# Designing a minibinder for ribosomal protein bS6

The target is small ribosomal subunit protein bS6 from Chloroflexota.

Target sequence: MRQYELILILQPDLDEETRSGVIERVNTMIIESGGEIIKTDIWGTRQLAYEIQDFREGFYIYMEVSLSPASSTDFSQNLRYIEPIIRYMLIKED

Starting binder sequence: SAARHREMLSAVIRILERLELALELAARPGVSAGDEAEIEEGKRESAQSYVEAQRRFGAARVESAFNRFEDPIKKELYPTLLILVPIYGNQ

A model of the two together, with the target as the first chain:
């Protein structure tokens, strides 16, 4: 098991129910891969460096998670199927 | 602090995104004059923002963040950024 920082960037115009549903879905994916959620921190709406899918802003969610290195590639690839997520970054902790 | 770490990571993400756009435009055939200006600005802003991030958050901390990304962005974008820093990062 290894600790990671996960930054999710969601479409900015989602209602709270939809955002909460995305977070719950990501949490389930982490647990089903054998991982654990250590911390979730809502950073909120922030301006993007350039337009992604015609959005100039994104809703940022910061997470600290534990994943096996063998699972991290499959996990990050499966994030692509969550439509409200417009970008994600996975950063390993030292 | 947690707030400073958040601002550091936000800055790192924006640097990578700005450079990514510039390099994507540069890789296309038939670059227009408007595209050339956008490419140059993206390279300059990325390099200058990197130097500023190092000043604000500490060089070691910023370098560590860039080296810890898990995806191909680290393998291509960061080496390119380091080439651009001496070109655009100084006045």
């Amino acid at each position: 098991m290894r600790q990671y920082e996960l930054i999710l960037i969601l479409q900015p115009d989602l209602d709270e129910e939809t955002r909460s549903g995305v977070i719950e879905r990501v949490n389930t994916m982490i647990i089903e891969s054998g991982g654990e959620i250590i911390k979730t921190d809502i950073w909120g709406t922030r301006q993007l460096a350039y337009e992604i899918q015609d959005f100039r802003e994104g809703f940022y969610i910061y997470m600290e998670v534990s994943l096996s290195p063998a699972s991290s590639t499959d996990f990050s690839q499966n994030l692509r199927y969550i439509e409200p997520i417009i970008r994600y970054m996975l950063i390993k902790e030292d | 602090s947690a707030a400073r770490h958040r601002e550091m990571l936000s800055a790192v993400i924006r640097i990578l995104e700005r450079l990514e756009l510039a390099l994507e435009l540069a890789a296309r055939p038939g670059v227009s004059a408007g595209d050339e200006a956008e490419i140059e600005e993206g390279k300059r802003e990325s390099a200058q923002s990197y130097v500023e991030a190092q000043r604000r958050f500490g060089a070691a901390r910023v370098e560590s963040a860039f080296n810890r990304f898990e995806d191909p962005i680290k393998k291509e974008l960061y080496p390119t950024l380091l080439i651009l820093v001496p070109i655009y990062g100084n006045q």

Every structure and binding outcome here is a computed prediction, not a laboratory measurement.

## Helix 1 along the target's strands

Ser10, in the binder's first helix, hydrogen-bonds to target Arg46. Would S10I help or hurt the interaction?

Prediction: It helps greatly, and this mutant becomes the running best. Isoleucine lies against target Trp43 and Arg46. Covering the aromatic ring and the arginine's hydrocarbon stem is probably worth more than serine's hydrogen bond.

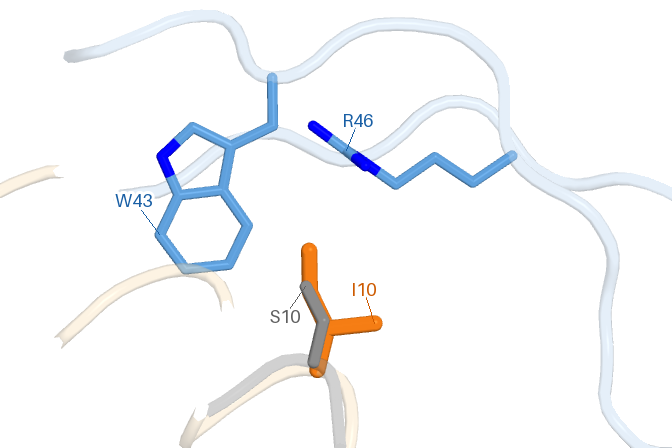
S10I beside target Trp43 and Arg46, with the old side chain gray, the new one orange and target residues blue. Here and below, any dashes link polar atoms that lie close in one sampled model; the text goes by what most predictions agree on, which may be fewer bonds.

Binder Glu17 forms a salt bridge with target Arg87, hydrogen-bonds to the Ala49 backbone and touches Tyr50. Following E17V, how does binding compare with the running best?

Prediction: It is worse. Valine contacts target Ile52 instead. The lost polar contacts may matter, or a branched, nonpolar side chain may simply fit this spot poorly.

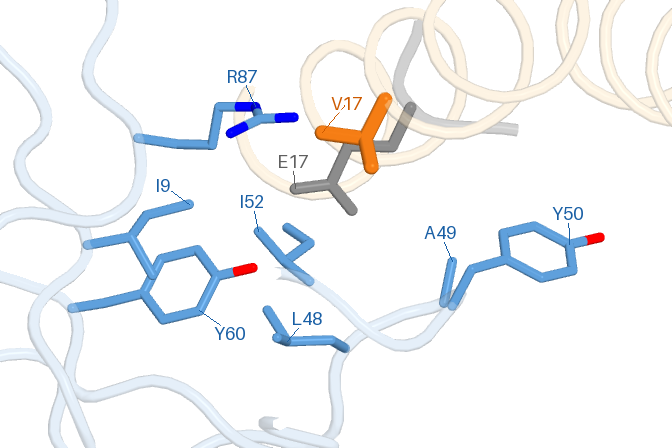
E17V near target Ala49, Tyr50, Ile52 and Arg87.

## The binder's arginines in helices 3 and 1

In helix 3, binder Arg68 forms salt bridges with target Glu5 and Asp94, touches Ile91 and hydrogen-bonds to the Lys92 backbone. Is R68Y worse at binding than the running best?

Prediction: Yes, far worse. Tyrosine keeps the bond between backbones and still touches target Lys92 and Asp94, but both salt bridges disappear. This acidic patch seems to favor a positive charge.

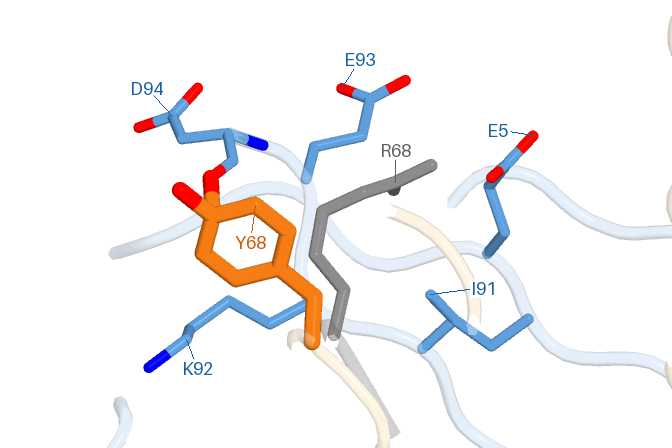
R68Y among target Glu5, Ile91, Lys92 and Asp94.

In helix 1, binder Arg6 rests on target Trp43, close to the like charge of Arg46. Does R6V send binding up, down, or leave it flat?

Prediction: Sharply down. Valine still touches target Trp43 and removes the like-charge pairing, so the contacts alone do not explain the loss. Perhaps a long side chain covers the ring better.

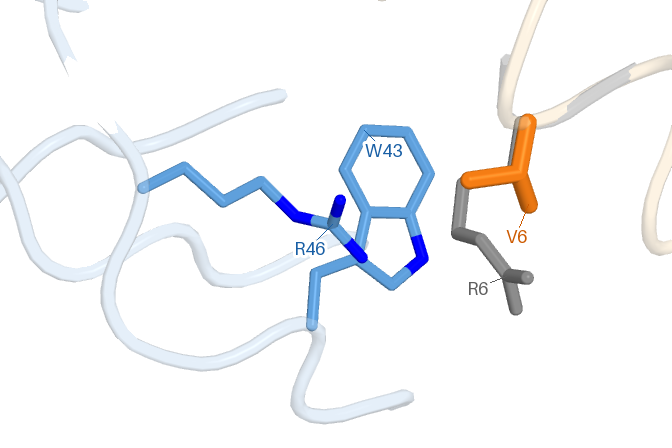
R6V next to target Trp43 and Arg46.

Binder Arg14 hydrogen-bonds to the backbone of target Gln47 and Leu48 and leans on Ala49. Is the R14V mutant a better binder than the running best?

Prediction: No, it is a poorer one. Valine only grazes target Ala49. In this setting, nothing appears to make up for the lost hydrogen bonds.

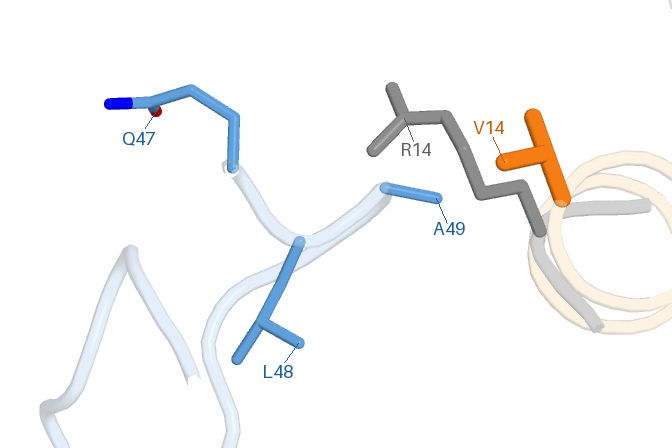
R14V alongside target Gln47, Leu48 and Ala49.

## Around the target strand from Arg87 to Lys92

Binder Glu20, in helix 1, hydrogen-bonds to target Tyr50 and forms a salt bridge with Arg87. Would E20M help or hurt?

Prediction: Neither, really, so glutamate stays. Methionine makes little contact with either partner, while binder Glu17 shifts its hydrogen bond from target Ala49 to Tyr50, which may compensate.

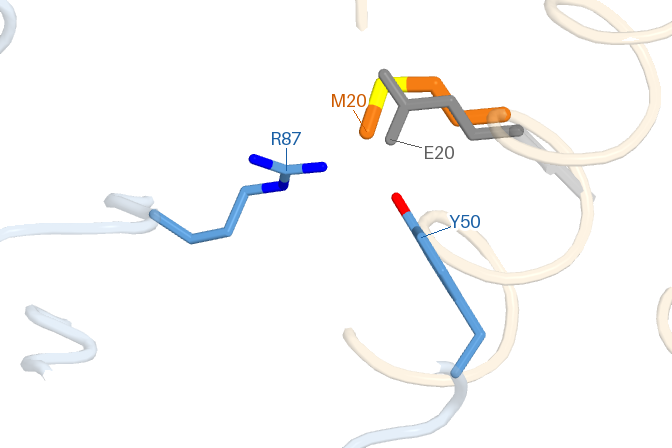
E20M with target Tyr50 and Arg87.

Phe69, in the binder loop after helix 3, sits against target Met89 and Ile91. How does F69L compare with the running best?

Prediction: It binds better, and F69L is carried forward with S10I. Leucine keeps both contacts. Binder Val12 now reaches target Met89, while binder Lys74 leaves that residue and hydrogen-bonds to the target's Tyr88 backbone. A smaller hydrophobic side chain may let the surfaces settle together.

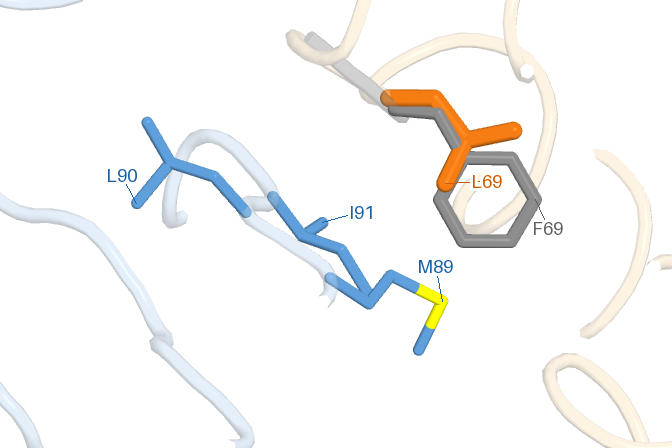
F69L against target Met89, Leu90 and Ile91.

Binder Glu17 still engages target Ala49, Tyr50 and Arg87, and binder Lys74, in helix 4, bonds to the target's Tyr88 backbone. Is E17G/K74H worse at binding?

Prediction: No, it is better, and both mutations join the running best. Glycine hardly meets the target, and histidine lies against target Tyr88. Binder Leu9 gains contact with target Ile7 and Met89, and binder Ile13 with target Ile9, although binder Glu20 loses its bridge to target Arg87. Helix 1 may sit closer, but neither mutation can be credited alone.

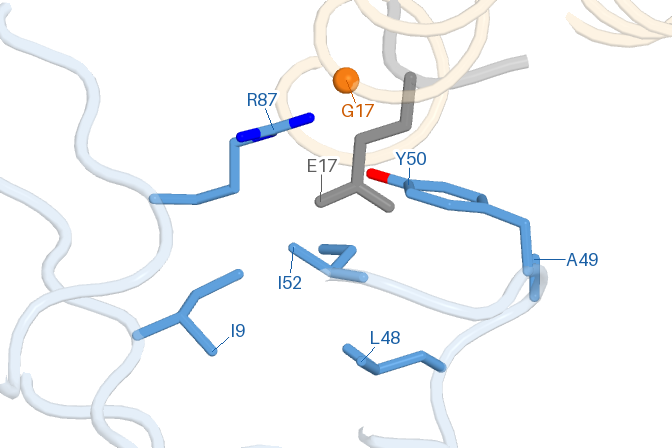
E17G near target Ile9, Ala49, Tyr50 and Arg87.

Asp71, in the binder loop, hydrogen-bonds to target Ser76 and Tyr88 and forms a salt bridge with Arg80. With D71H, is binding up, down, or flat?

Prediction: Down. Histidine still touches target Ser76 and bonds to Tyr88, but the Ser76 hydrogen bond is gone. Target Arg80 also loses its bridges to binder positions 71 and 20, suggesting that a small acid organizes this patch.

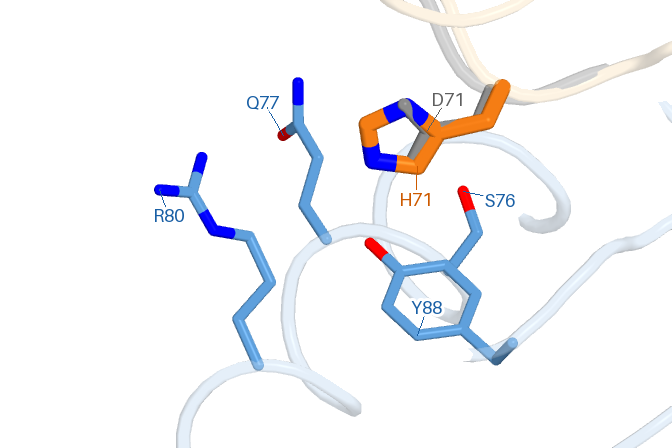
D71H among target Ser76, Gln77, Arg80 and Tyr88.

Binder Ala65, in helix 3, only brushes target Ile91. Does A65F make a better binder?

Prediction: No, a much poorer one. Phenylalanine reaches target Ile91, but binder Leu69 loses that contact, and binder Val12 and Ile13 lose target Met89 and Tyr88, respectively. The ring probably wedges the surfaces apart.

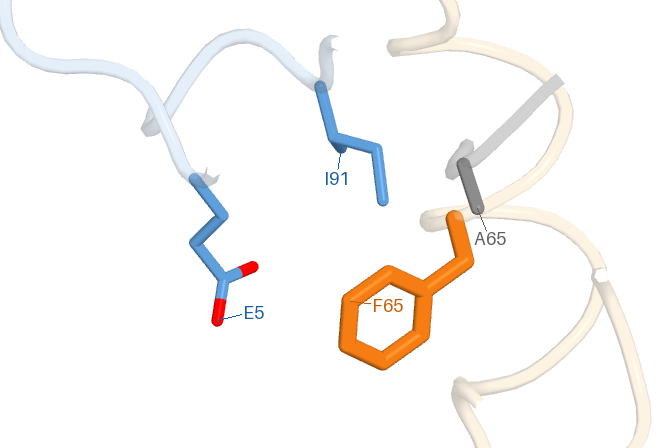
A65F beside target Glu5 and Ile91.

Binder Leu69 nestles against target Met89 and Ile91. Would L69E help or hurt?

Prediction: It hurts. Glutamate hydrogen-bonds to the target's Leu90 backbone but gives up both hydrophobic contacts. A charge is likely costly on this nonpolar surface.

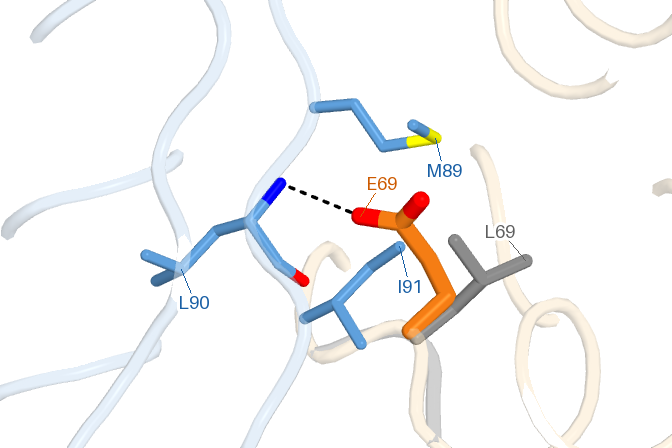
L69E with target Met89, Leu90 and Ile91.

## The target from Trp43 to Tyr50

In the running best, binder Arg14 now hydrogen-bonds only to the target's Gln47 backbone. How does R14V compare in this background?

Prediction: It binds comparably and is not adopted. Valine touches target Tyr50, which hydrogen-bonds to the binder backbone at positions 14 and 18. These contacts may offset a mutation that was costly in the earlier background.

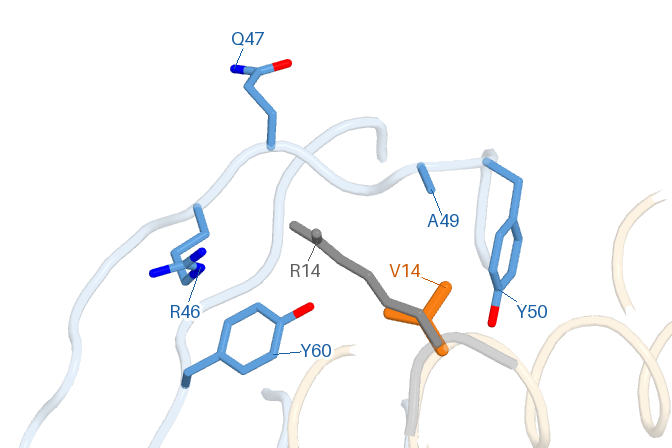
R14V near target Gln47, Ala49 and Tyr50.

R14A removes still more of the binder side chain that bonds to target Gln47. Is this mutant worse than the running best?

Prediction: No, it is equivalent, and arginine stays. Alanine scarcely reaches target Ala49 and Tyr50, while the binder's Arg18 backbone again bonds to that tyrosine. Bulk at position 14 seems dispensable here.

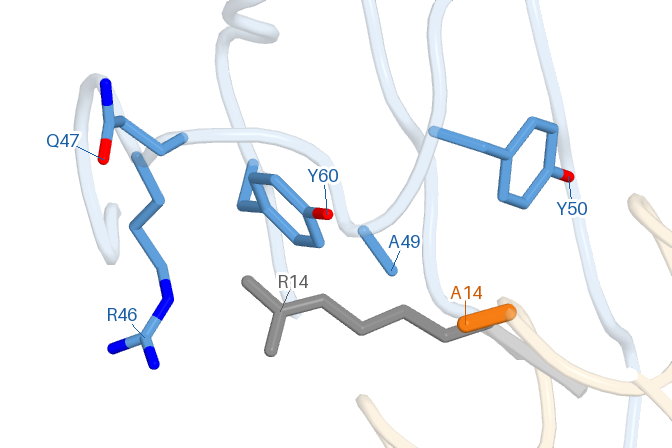
R14A beside target Gln47, Ala49 and Tyr50.

Binder Arg6 and Ile10 both touch target Trp43, and the isoleucine also meets target Arg46 and Tyr60. With R6K/I10V, is binding up, down, or flat?

Prediction: Flat, so neither mutation is kept. Lysine and valine retain the same partners, plausibly because one remains long and positive and the other branched and hydrophobic.

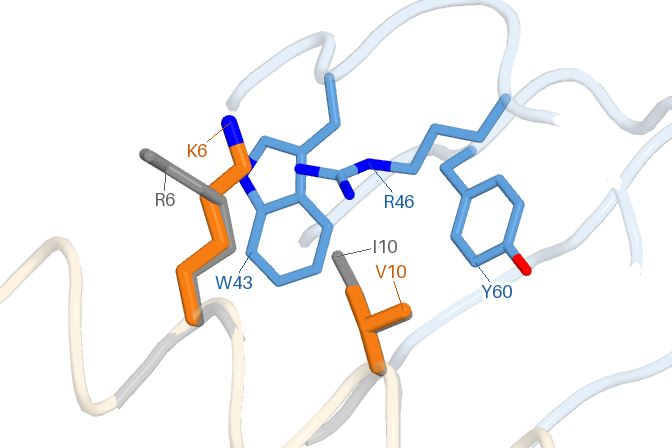
R6K/I10V against target Trp43, Arg46 and Tyr60.

R14D reverses the charge of the binder residue that bonds to the target's Gln47 backbone. Is this a better binder?

Prediction: No, the two are on par, and the running best stands. Aspartate touches target Ala49 and hydrogen-bonds to Tyr60, apparently an even trade.

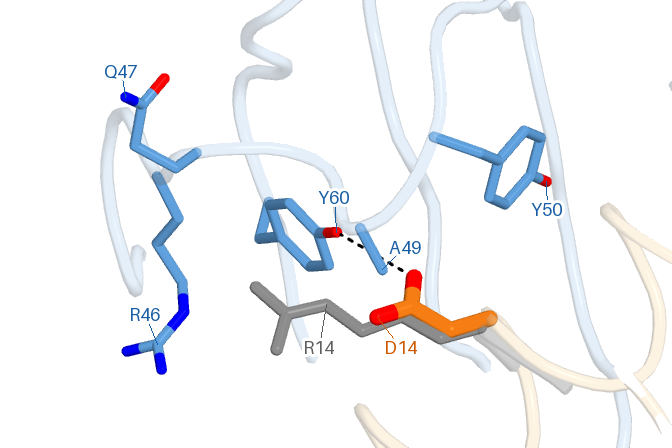
R14D among target Arg46, Gln47, Ala49 and Tyr60.

## Target Glu5 and the Tyr50 loop

In helix 1, binder His5 hydrogen-bonds to target Glu5, and binder Arg14 to target Gln47. Would H5R/R14S help or hurt?

Prediction: Neither, and the pair is left behind. The new arginine forms a salt bridge with target Glu5, while serine only skims target Ala49 and Tyr50. Binder Arg68 and Leu69 lose contact with target Ile91, so gains and losses may cancel.

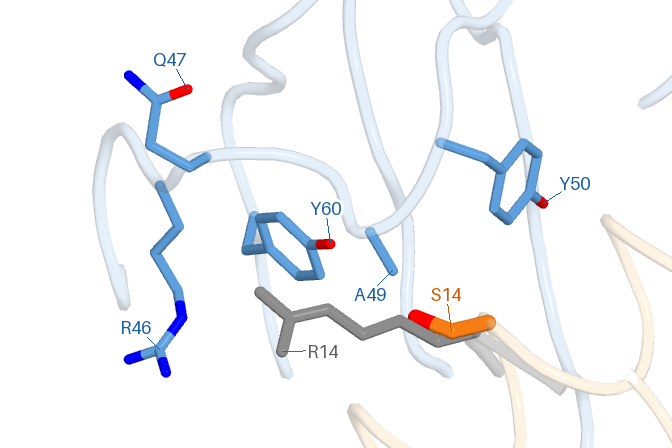
R14S near target Gln47, Ala49 and Tyr50.

Binder Arg18, in helix 1, lies against target Tyr50, and binder Ala65 just reaches target Ile91. How does R18P/A65R compare with the running best?

Prediction: It binds worse. The new arginine pairs with target Glu5 and touches Ile91, but proline has little contact with target Tyr50, and binder Leu9 loses target Ile7 and Met89. Proline may disturb the helix, or bulk at position 65 may crowd the interface; this mutant cannot separate the two.

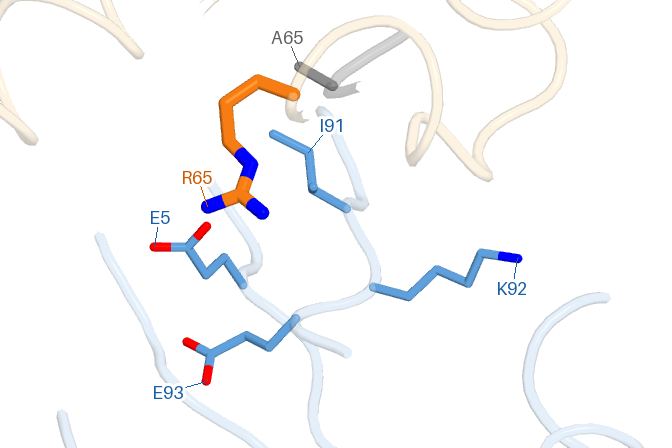
A65R with target Glu5, Ile91, Lys92 and Glu93.

## The whole interface

The best design overall carries S10I/E17G/F69L/K74H. It is predicted to bind far better than the start, with a confidently modelled interface.

Final binder sequence: SAARHREMLIAVIRILGRLELALELAARPGVSAGDEAEIEEGKRESAQSYVEAQRRFGAARVESAFNRLEDPIHKELYPTLLILVPIYGNQ

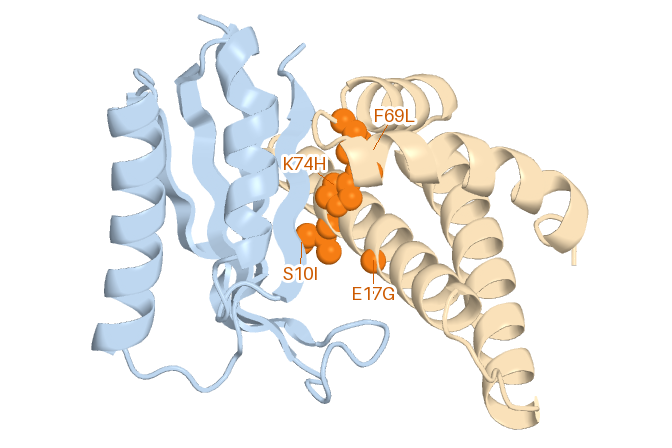
The final complex, with the target pale blue, the binder pale orange and side chains that differ from the start as orange spheres.

What does this target want from a binder? The predictions favor a close-fitting hydrophobic core: a branched nonpolar residue at binder position 10 against target Trp43, and leucine at 69 against target Met89 and Ile91, supported by binder Leu9, Val12 and Ile13. Around it, they favor a long, positive side chain at 6, arginine at 68 facing target Asp94, and aspartate at 71 facing target Arg80. Binder Gly17 and His74 are favored as a pair, and with them and Leu69 present, position 14 accepts varied chemistry.

The predictions argue against valine at binder positions 6 or 17, tyrosine at 68, glutamate at 69 and histidine at 71. They also favor keeping position 65 small: both mutants that enlarge it, one also placing proline in helix 1, gain local contacts while losing others in the core.